How do you grip a surface where greasy side chains, charged groups and exposed backbone lie side by side? A binder has to cover the nonpolar patches, yet every polar group it takes away from water needs a new partner. That is the problem posed by our target, a single domain-containing protein from the calyptrate flies.

Here is the target: MKFLVFTAFVTLFTVGFAYQSVGYYNDPAHPGKCVYQGMVLSPGEEGKVKGKCVSMLCANEDGLATVLGCPEEYVGPPCKLGDFVNIDAAYGECCRRHVICS

And here is our starting minibinder, 94 residues long: QNYFDDRHAYSIYIAQQKLQIRLIQKGENPGLVEALQIGLEGVAFMLINRPSSSERKEIYEIIHSELAKFFKEDPGNKQLKRILDLLEEAIRAQ

Every gain, loss or tie I describe is a computational estimate, as is every structure; nothing is measured. We compare each design with the parent sequence, meaning the best one so far. Mutations are always in the binder.

We begin with Y13F. In the binder's first helix, Y13 rests against the target's A18 and P71. In simulations of the complex, this variant binds far less favorably than the parent sequence, and it finds no reliable placement. Phenylalanine lacks only the hydroxyl, so we might suspect that group matters, although the starting contacts show no hydrogen bond for it. We keep tyrosine.

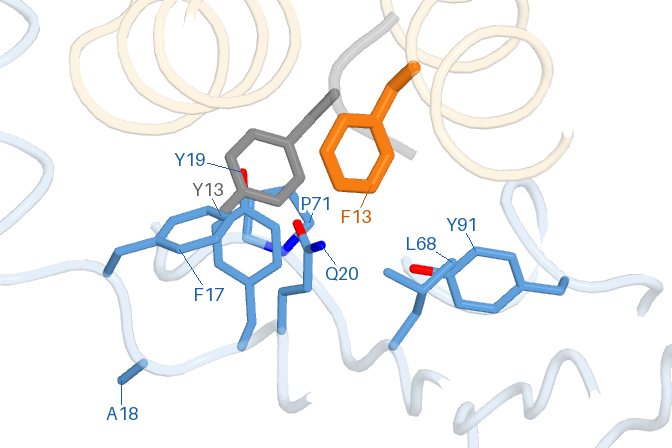
Y13F, with the old side chain in gray, the new one in orange, and target residues including A18 and P71 in blue. Here and below, any dashes link polar atoms that lie close in one sampled model; some don't hold up in repeat predictions, and the text doesn't count them.

Over in the second helix, consider I38M, where the isoleucine touches the target's F6. When this mutation enters the parent sequence, predicted binding declines sharply. There is no trustworthy complex to inspect, but perhaps flexible methionine is a poor substitute for a compact, branched side chain here. Isoleucine stays.

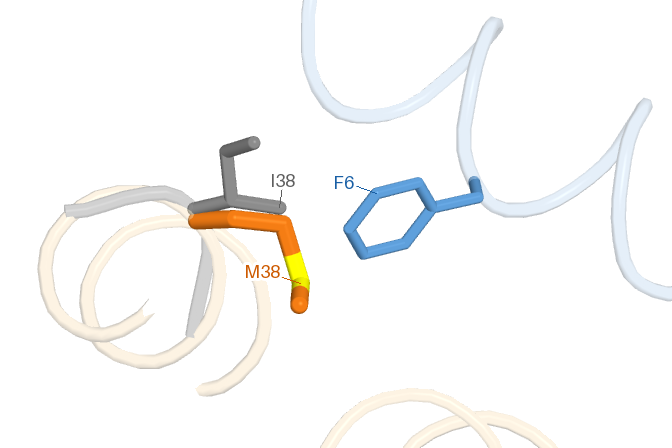
I38M beside the target's F6, with the variant overlaid on the parent's pose.

Now I21V. This first-helix isoleucine sits against L57, T66 and L68 on the target's strands. Under I21V, computed affinity goes up. Valine, one carbon smaller, keeps L57 and T66 and lets go of L68. Meanwhile, the binder's Q17 gains a hydrogen bond to target Y91, and its Q25 gains one to target T66. Less bulk may let these polar neighbors settle into place. This design becomes the parent sequence.

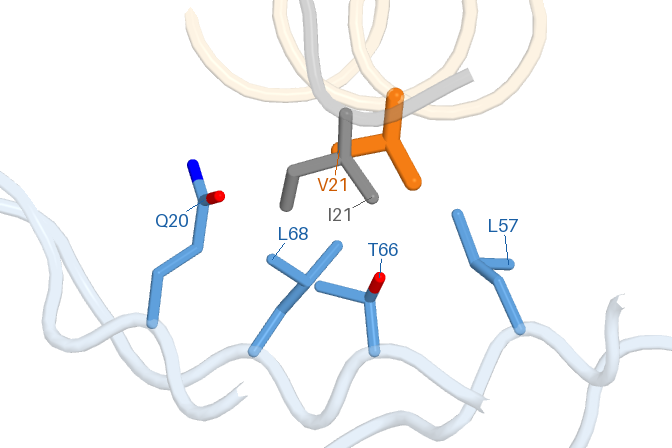
I21V among the target's L57, T66 and L68.

Next we try Y3P, in the binder's opening loop, where tyrosine meets the target's V75, C79 and V99. Binding holds steady, according to the model. Proline makes no lasting contact, while binder F45 picks up target F9. The tyrosine's contacts seem either to be worth little or to be easily offset. With a tie, the parent sequence stands.

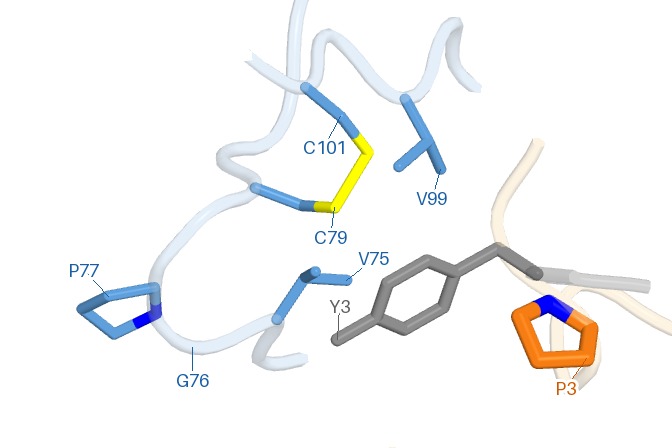
Y3P with the target's V75, C79 and V99.

I48L rearranges a second-helix side chain that lies along the target's E72, E73 and Y74. In this binder, the mutation leaves predicted binding essentially unaltered. Leucine retains E72 and E73 but loses Y74, and binder Y3 loses target V75. Either isomer apparently covers this loop well enough, and we stay with isoleucine.

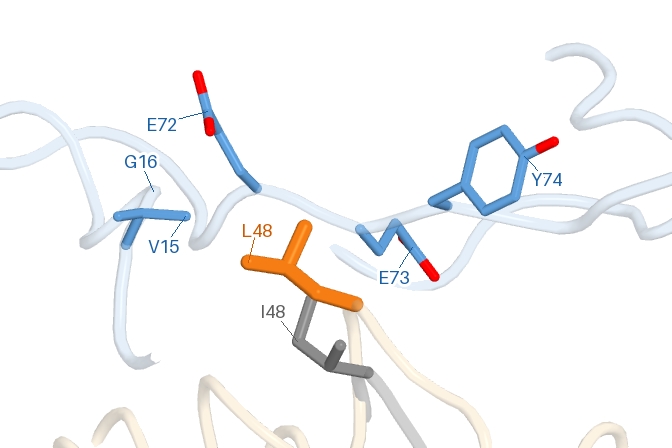
I48L alongside the target's E72, E73 and Y74.

Let's put Y13F into the sequence that carries V21. Here Y13 touches the target's F17, A18 and P71, and hydrogen-bonds to the backbone of A18. The simulated variant binds much less favorably than the parent sequence, and its position on the target is uncertain. Phenylalanine cannot make that hydrogen bond, which plausibly contributes in this background. We set it aside.

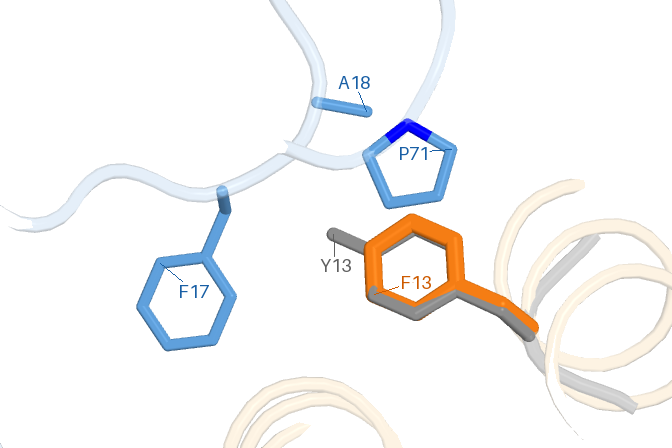
Y13F superimposed on the parent's pose, with the target's F17, A18 and P71.

A44E replaces a small second-helix residue, in contact with the target's F17, with a longer, charged one. With this mutation in the parent sequence, modelled binding improves greatly. The binder shifts on the target, and E44 hydrogen-bonds to target Y19 and to the backbone of target E72, while lying against that residue. Binder Q17 also gains a hydrogen bond to the backbone of target G69, though binder Y3 loses target V75.

Notice that two glutamates now sit close together. On charge alone we would expect a penalty, but a carboxylate is also an excellent hydrogen-bond acceptor, and the new bonds and altered fit presumably outweigh the repulsion. We carry I21V+A44E forward.

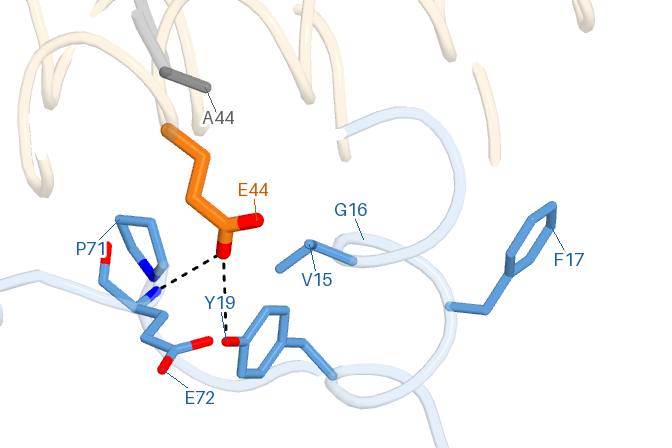
A44E with the target's F17, Y19 and E72.

What does Y13F do in this shifted arrangement, where the tyrosine touches only the target's P71? Under the mutation, predicted affinity goes down, though less steeply than before. Phenylalanine contacts target Y19 and P71, but binder Q17 loses its bond to target G69, and binder V21 loses a contact it has with target L68 in this parent. The hydroxyl has no evident partner on the target here, so its contribution may be indirect, through how the helix sits. Tyrosine remains.

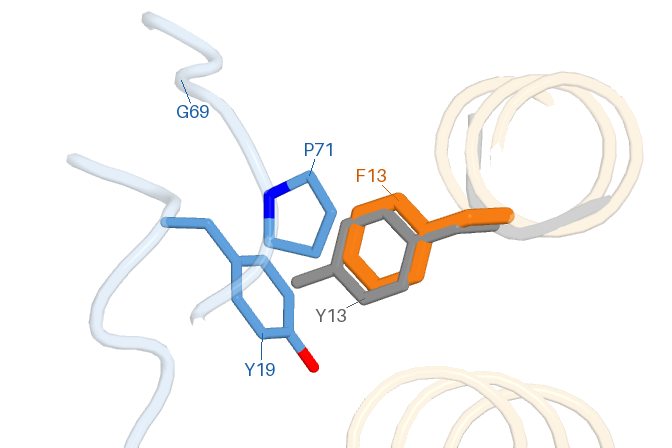
Y13F near the target's Y19, G69 and P71.

We then try R7E, reversing a first-helix charge that only grazes the target's R96. The model has binding staying about level. You might expect opposite charges to help, but glutamate also makes only glancing contact with R96, and water probably screens so loose a pairing. The parent sequence is unchanged.

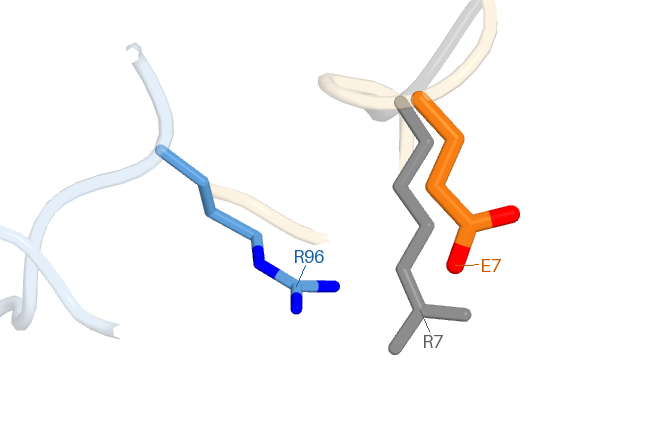
R7E and the target's R96.

Further along that helix comes Q17L. The glutamine lies against the target's L68 and hydrogen-bonds to its Y91 and the backbone of its G69. In this binder, Q17L severely reduces computed binding, and no dependable bound structure emerges. Leucine is similar in size but has no amide, so it likely leaves those polar groups covered and without a partner. We keep glutamine.

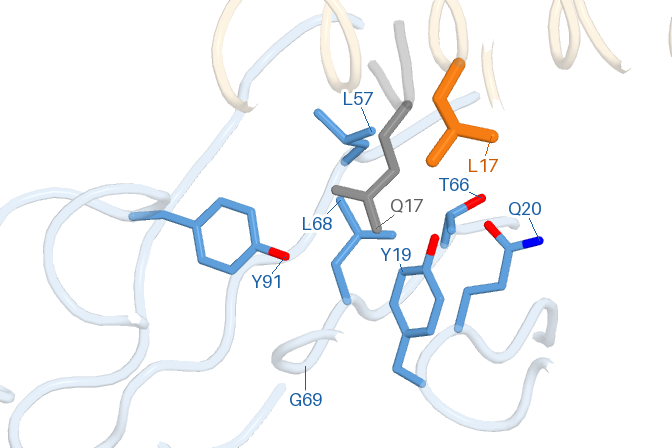
Q17L among the target's L68, G69 and Y91.

In the third helix, I62A trims a side chain that just brushes the target's F9. In simulations, the variant binds about as favorably as the parent sequence. Alanine has no persistent contact with the target, suggesting that this position adds little to the interface. The mutation is not carried forward.

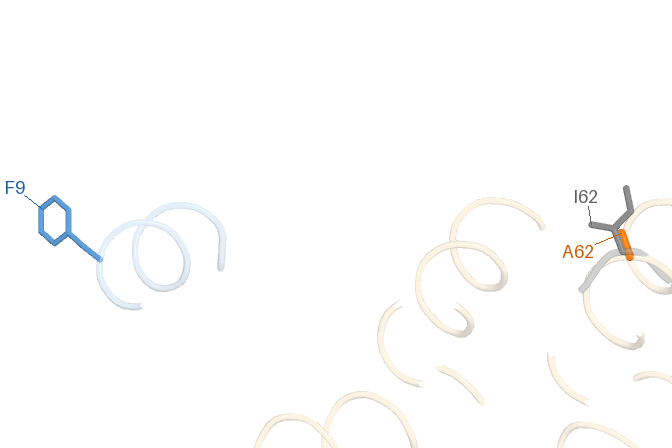
I62A and the target's F9.

I14G removes a first-helix side chain altogether, one that presses on the target's Y91 and G92. When we introduce it into the parent sequence, predicted binding improves. Glycine scarcely reaches those residues, but elsewhere binder D5 forms a salt bridge with target R96, binder R7 settles against that same arginine, and binder E41 meets target F9. Contacts from binder Y10 to target P71 and from binder V21 to target L68 are lost.

Glycine usually costs a helix some stability. My inference is that clearing the bulk lets the binder seat itself well enough to repay that cost. The parent sequence is now I14G+I21V+A44E.

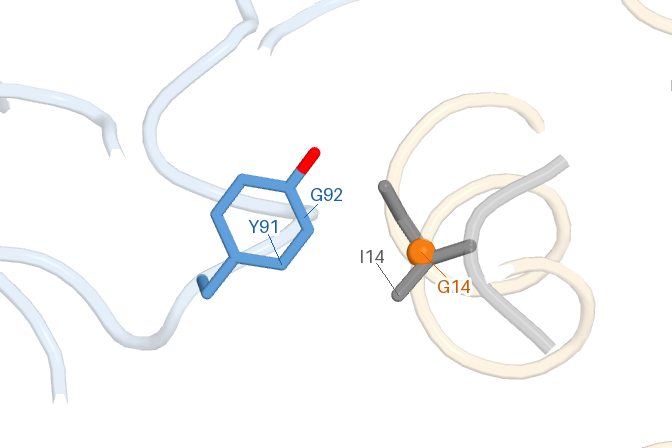
I14G facing the target's Y91 and G92.

Q37S shortens a second-helix residue that skims the target's F9. Under this mutation, estimated affinity holds steady. Serine makes no regular contact, and binder E41 loses its own contact with F9, so that part of the interface appears to contribute little. We retain the parent sequence.

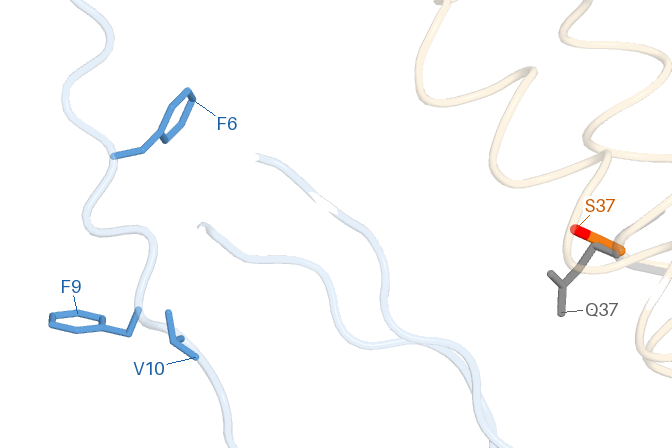
Q37S with the target's F6, F9 and V10.

Back in the opening loop we try Y3G, with the tyrosine now lying on the target's V99 and C101. Binding hardly moves, by the model's estimate. Glycine has no stable hold on the target; binder E41 also loses target F9, and binder I48 loses target E73. As with proline, the ring looks dispensable, but removing it gains nothing, so it stays.

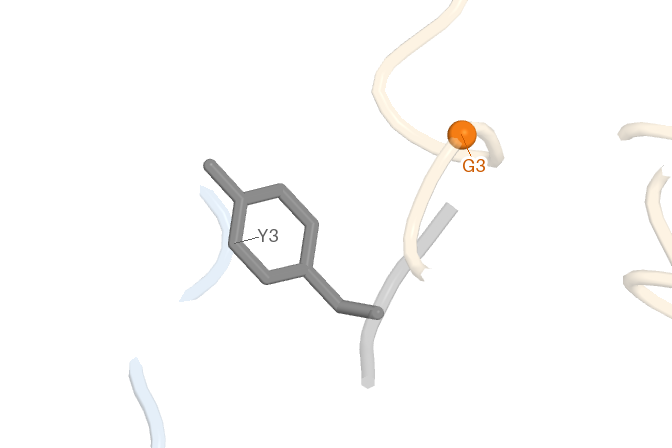
Y3G, with the old binder overlaid on the new pose and no target residue near enough to draw.

Now take Q25F, toward the end of the first helix. The glutamine hydrogen-bonds to the backbone of target L57 and touches target A59. In this binder, the mutation reduces predicted binding. The ring spreads over the target's L57, A59, A65 and T66, but it cannot supply that hydrogen bond. Nearby, binder R22 gains a salt bridge with target E46 while losing its contact with G44 and its bonds to the backbone of E45 and C58. Extra nonpolar contact seems a poor trade for those backbone bonds, and we keep Q25.

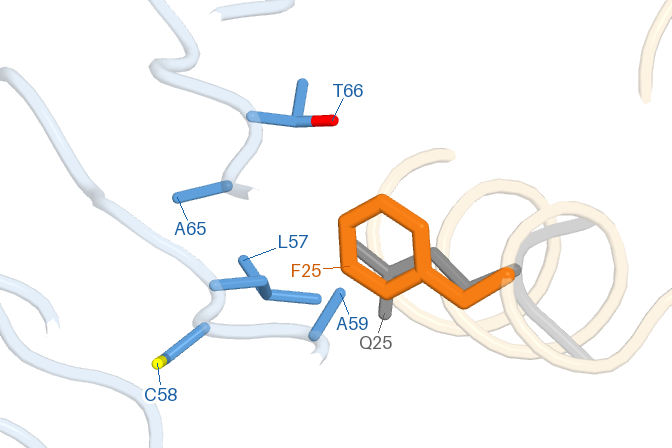
Q25F against the target's L57, A59, A65 and T66.

R7K preserves the positive charge of an arginine that now leans on the target's R96, despite their like charges. In the simulated complex, this design binds about as well as the parent sequence. Lysine also rests on R96, and binder E41 loses target F9. Together with the earlier glutamate, this suggests a tolerant position. We leave arginine in place.

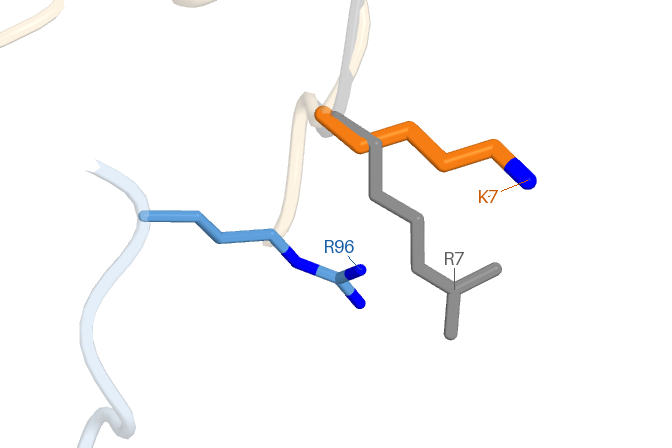
R7K beside the target's R96.

V21L enlarges the first-helix valine that contacts the target's L57 and T66. When it goes into the parent sequence, computed binding declines. Leucine reaches target L68 as well, and binder Q25 gains contact with L57. But binder R22 again takes up a salt bridge with target E46, giving up its contact with G44 and its bond to the E45 backbone. Isoleucine and leucine have each ranked below valine, so the likely lesson is that extra bulk here disturbs neighboring hydrogen bonds. Valine stays.

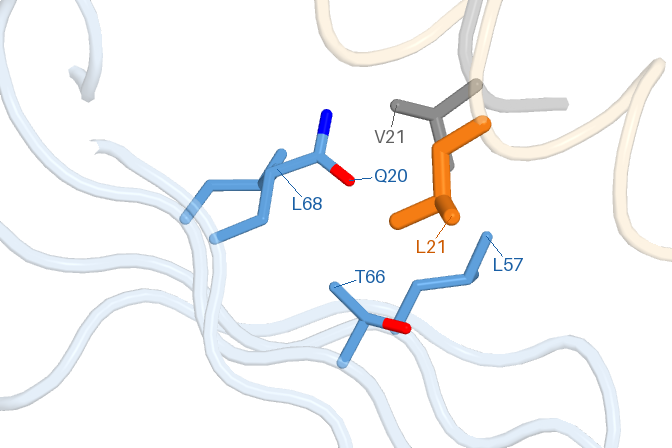
V21L among the target's L57, T66 and L68.

The best design of the series is therefore I14G+I21V+A44E. It is predicted to bind far better than the start, and its interface is modelled with confidence.

Here is its sequence: QNYFDDRHAYSIYGAQQKLQVRLIQKGENPGLVEALQIGLEGVEFMLINRPSSSERKEIYEIIHSELAKFFKEDPGNKQLKRILDLLEEAIRAQ

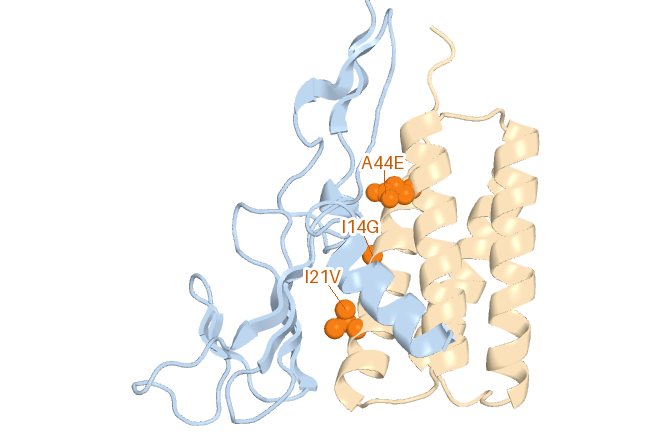
The whole final complex, with the target in pale blue, the binder in pale orange, and the changes I14G+I21V+A44E as orange spheres.

So what does this target want from a binder? The predictions favor polar side chains that reach its exposed backbone: glutamine at binder position 17 for target G69, along with the side chain of Y91; glutamine at 25 for target L57; and glutamate at 44 for target E72. Among these, they favor small residues, glycine at 14 and valine at 21, probably to give their neighbors room to engage. They also prefer tyrosine to phenylalanine at 13 in every background tried, and isoleucine to methionine at 38 in the starting one, though the contacts do not fully explain either preference.

Other binder residues support the modelled interface but are never varied. Y10 and R50 engage target E73, K18 pairs with target E46, R22 bonds to the backbone of target G44, E45 and C58, and L47 and R50 bond to the backbone of target Y74. Binder positions 3, 7, 37, 48 and 62 tolerate the substitutions we have seen. What the predictions advise against is adding bulk at 21, or trading the polar groups at 13, 17 and 25 for purely hydrophobic side chains, even when the replacement touches more of the target.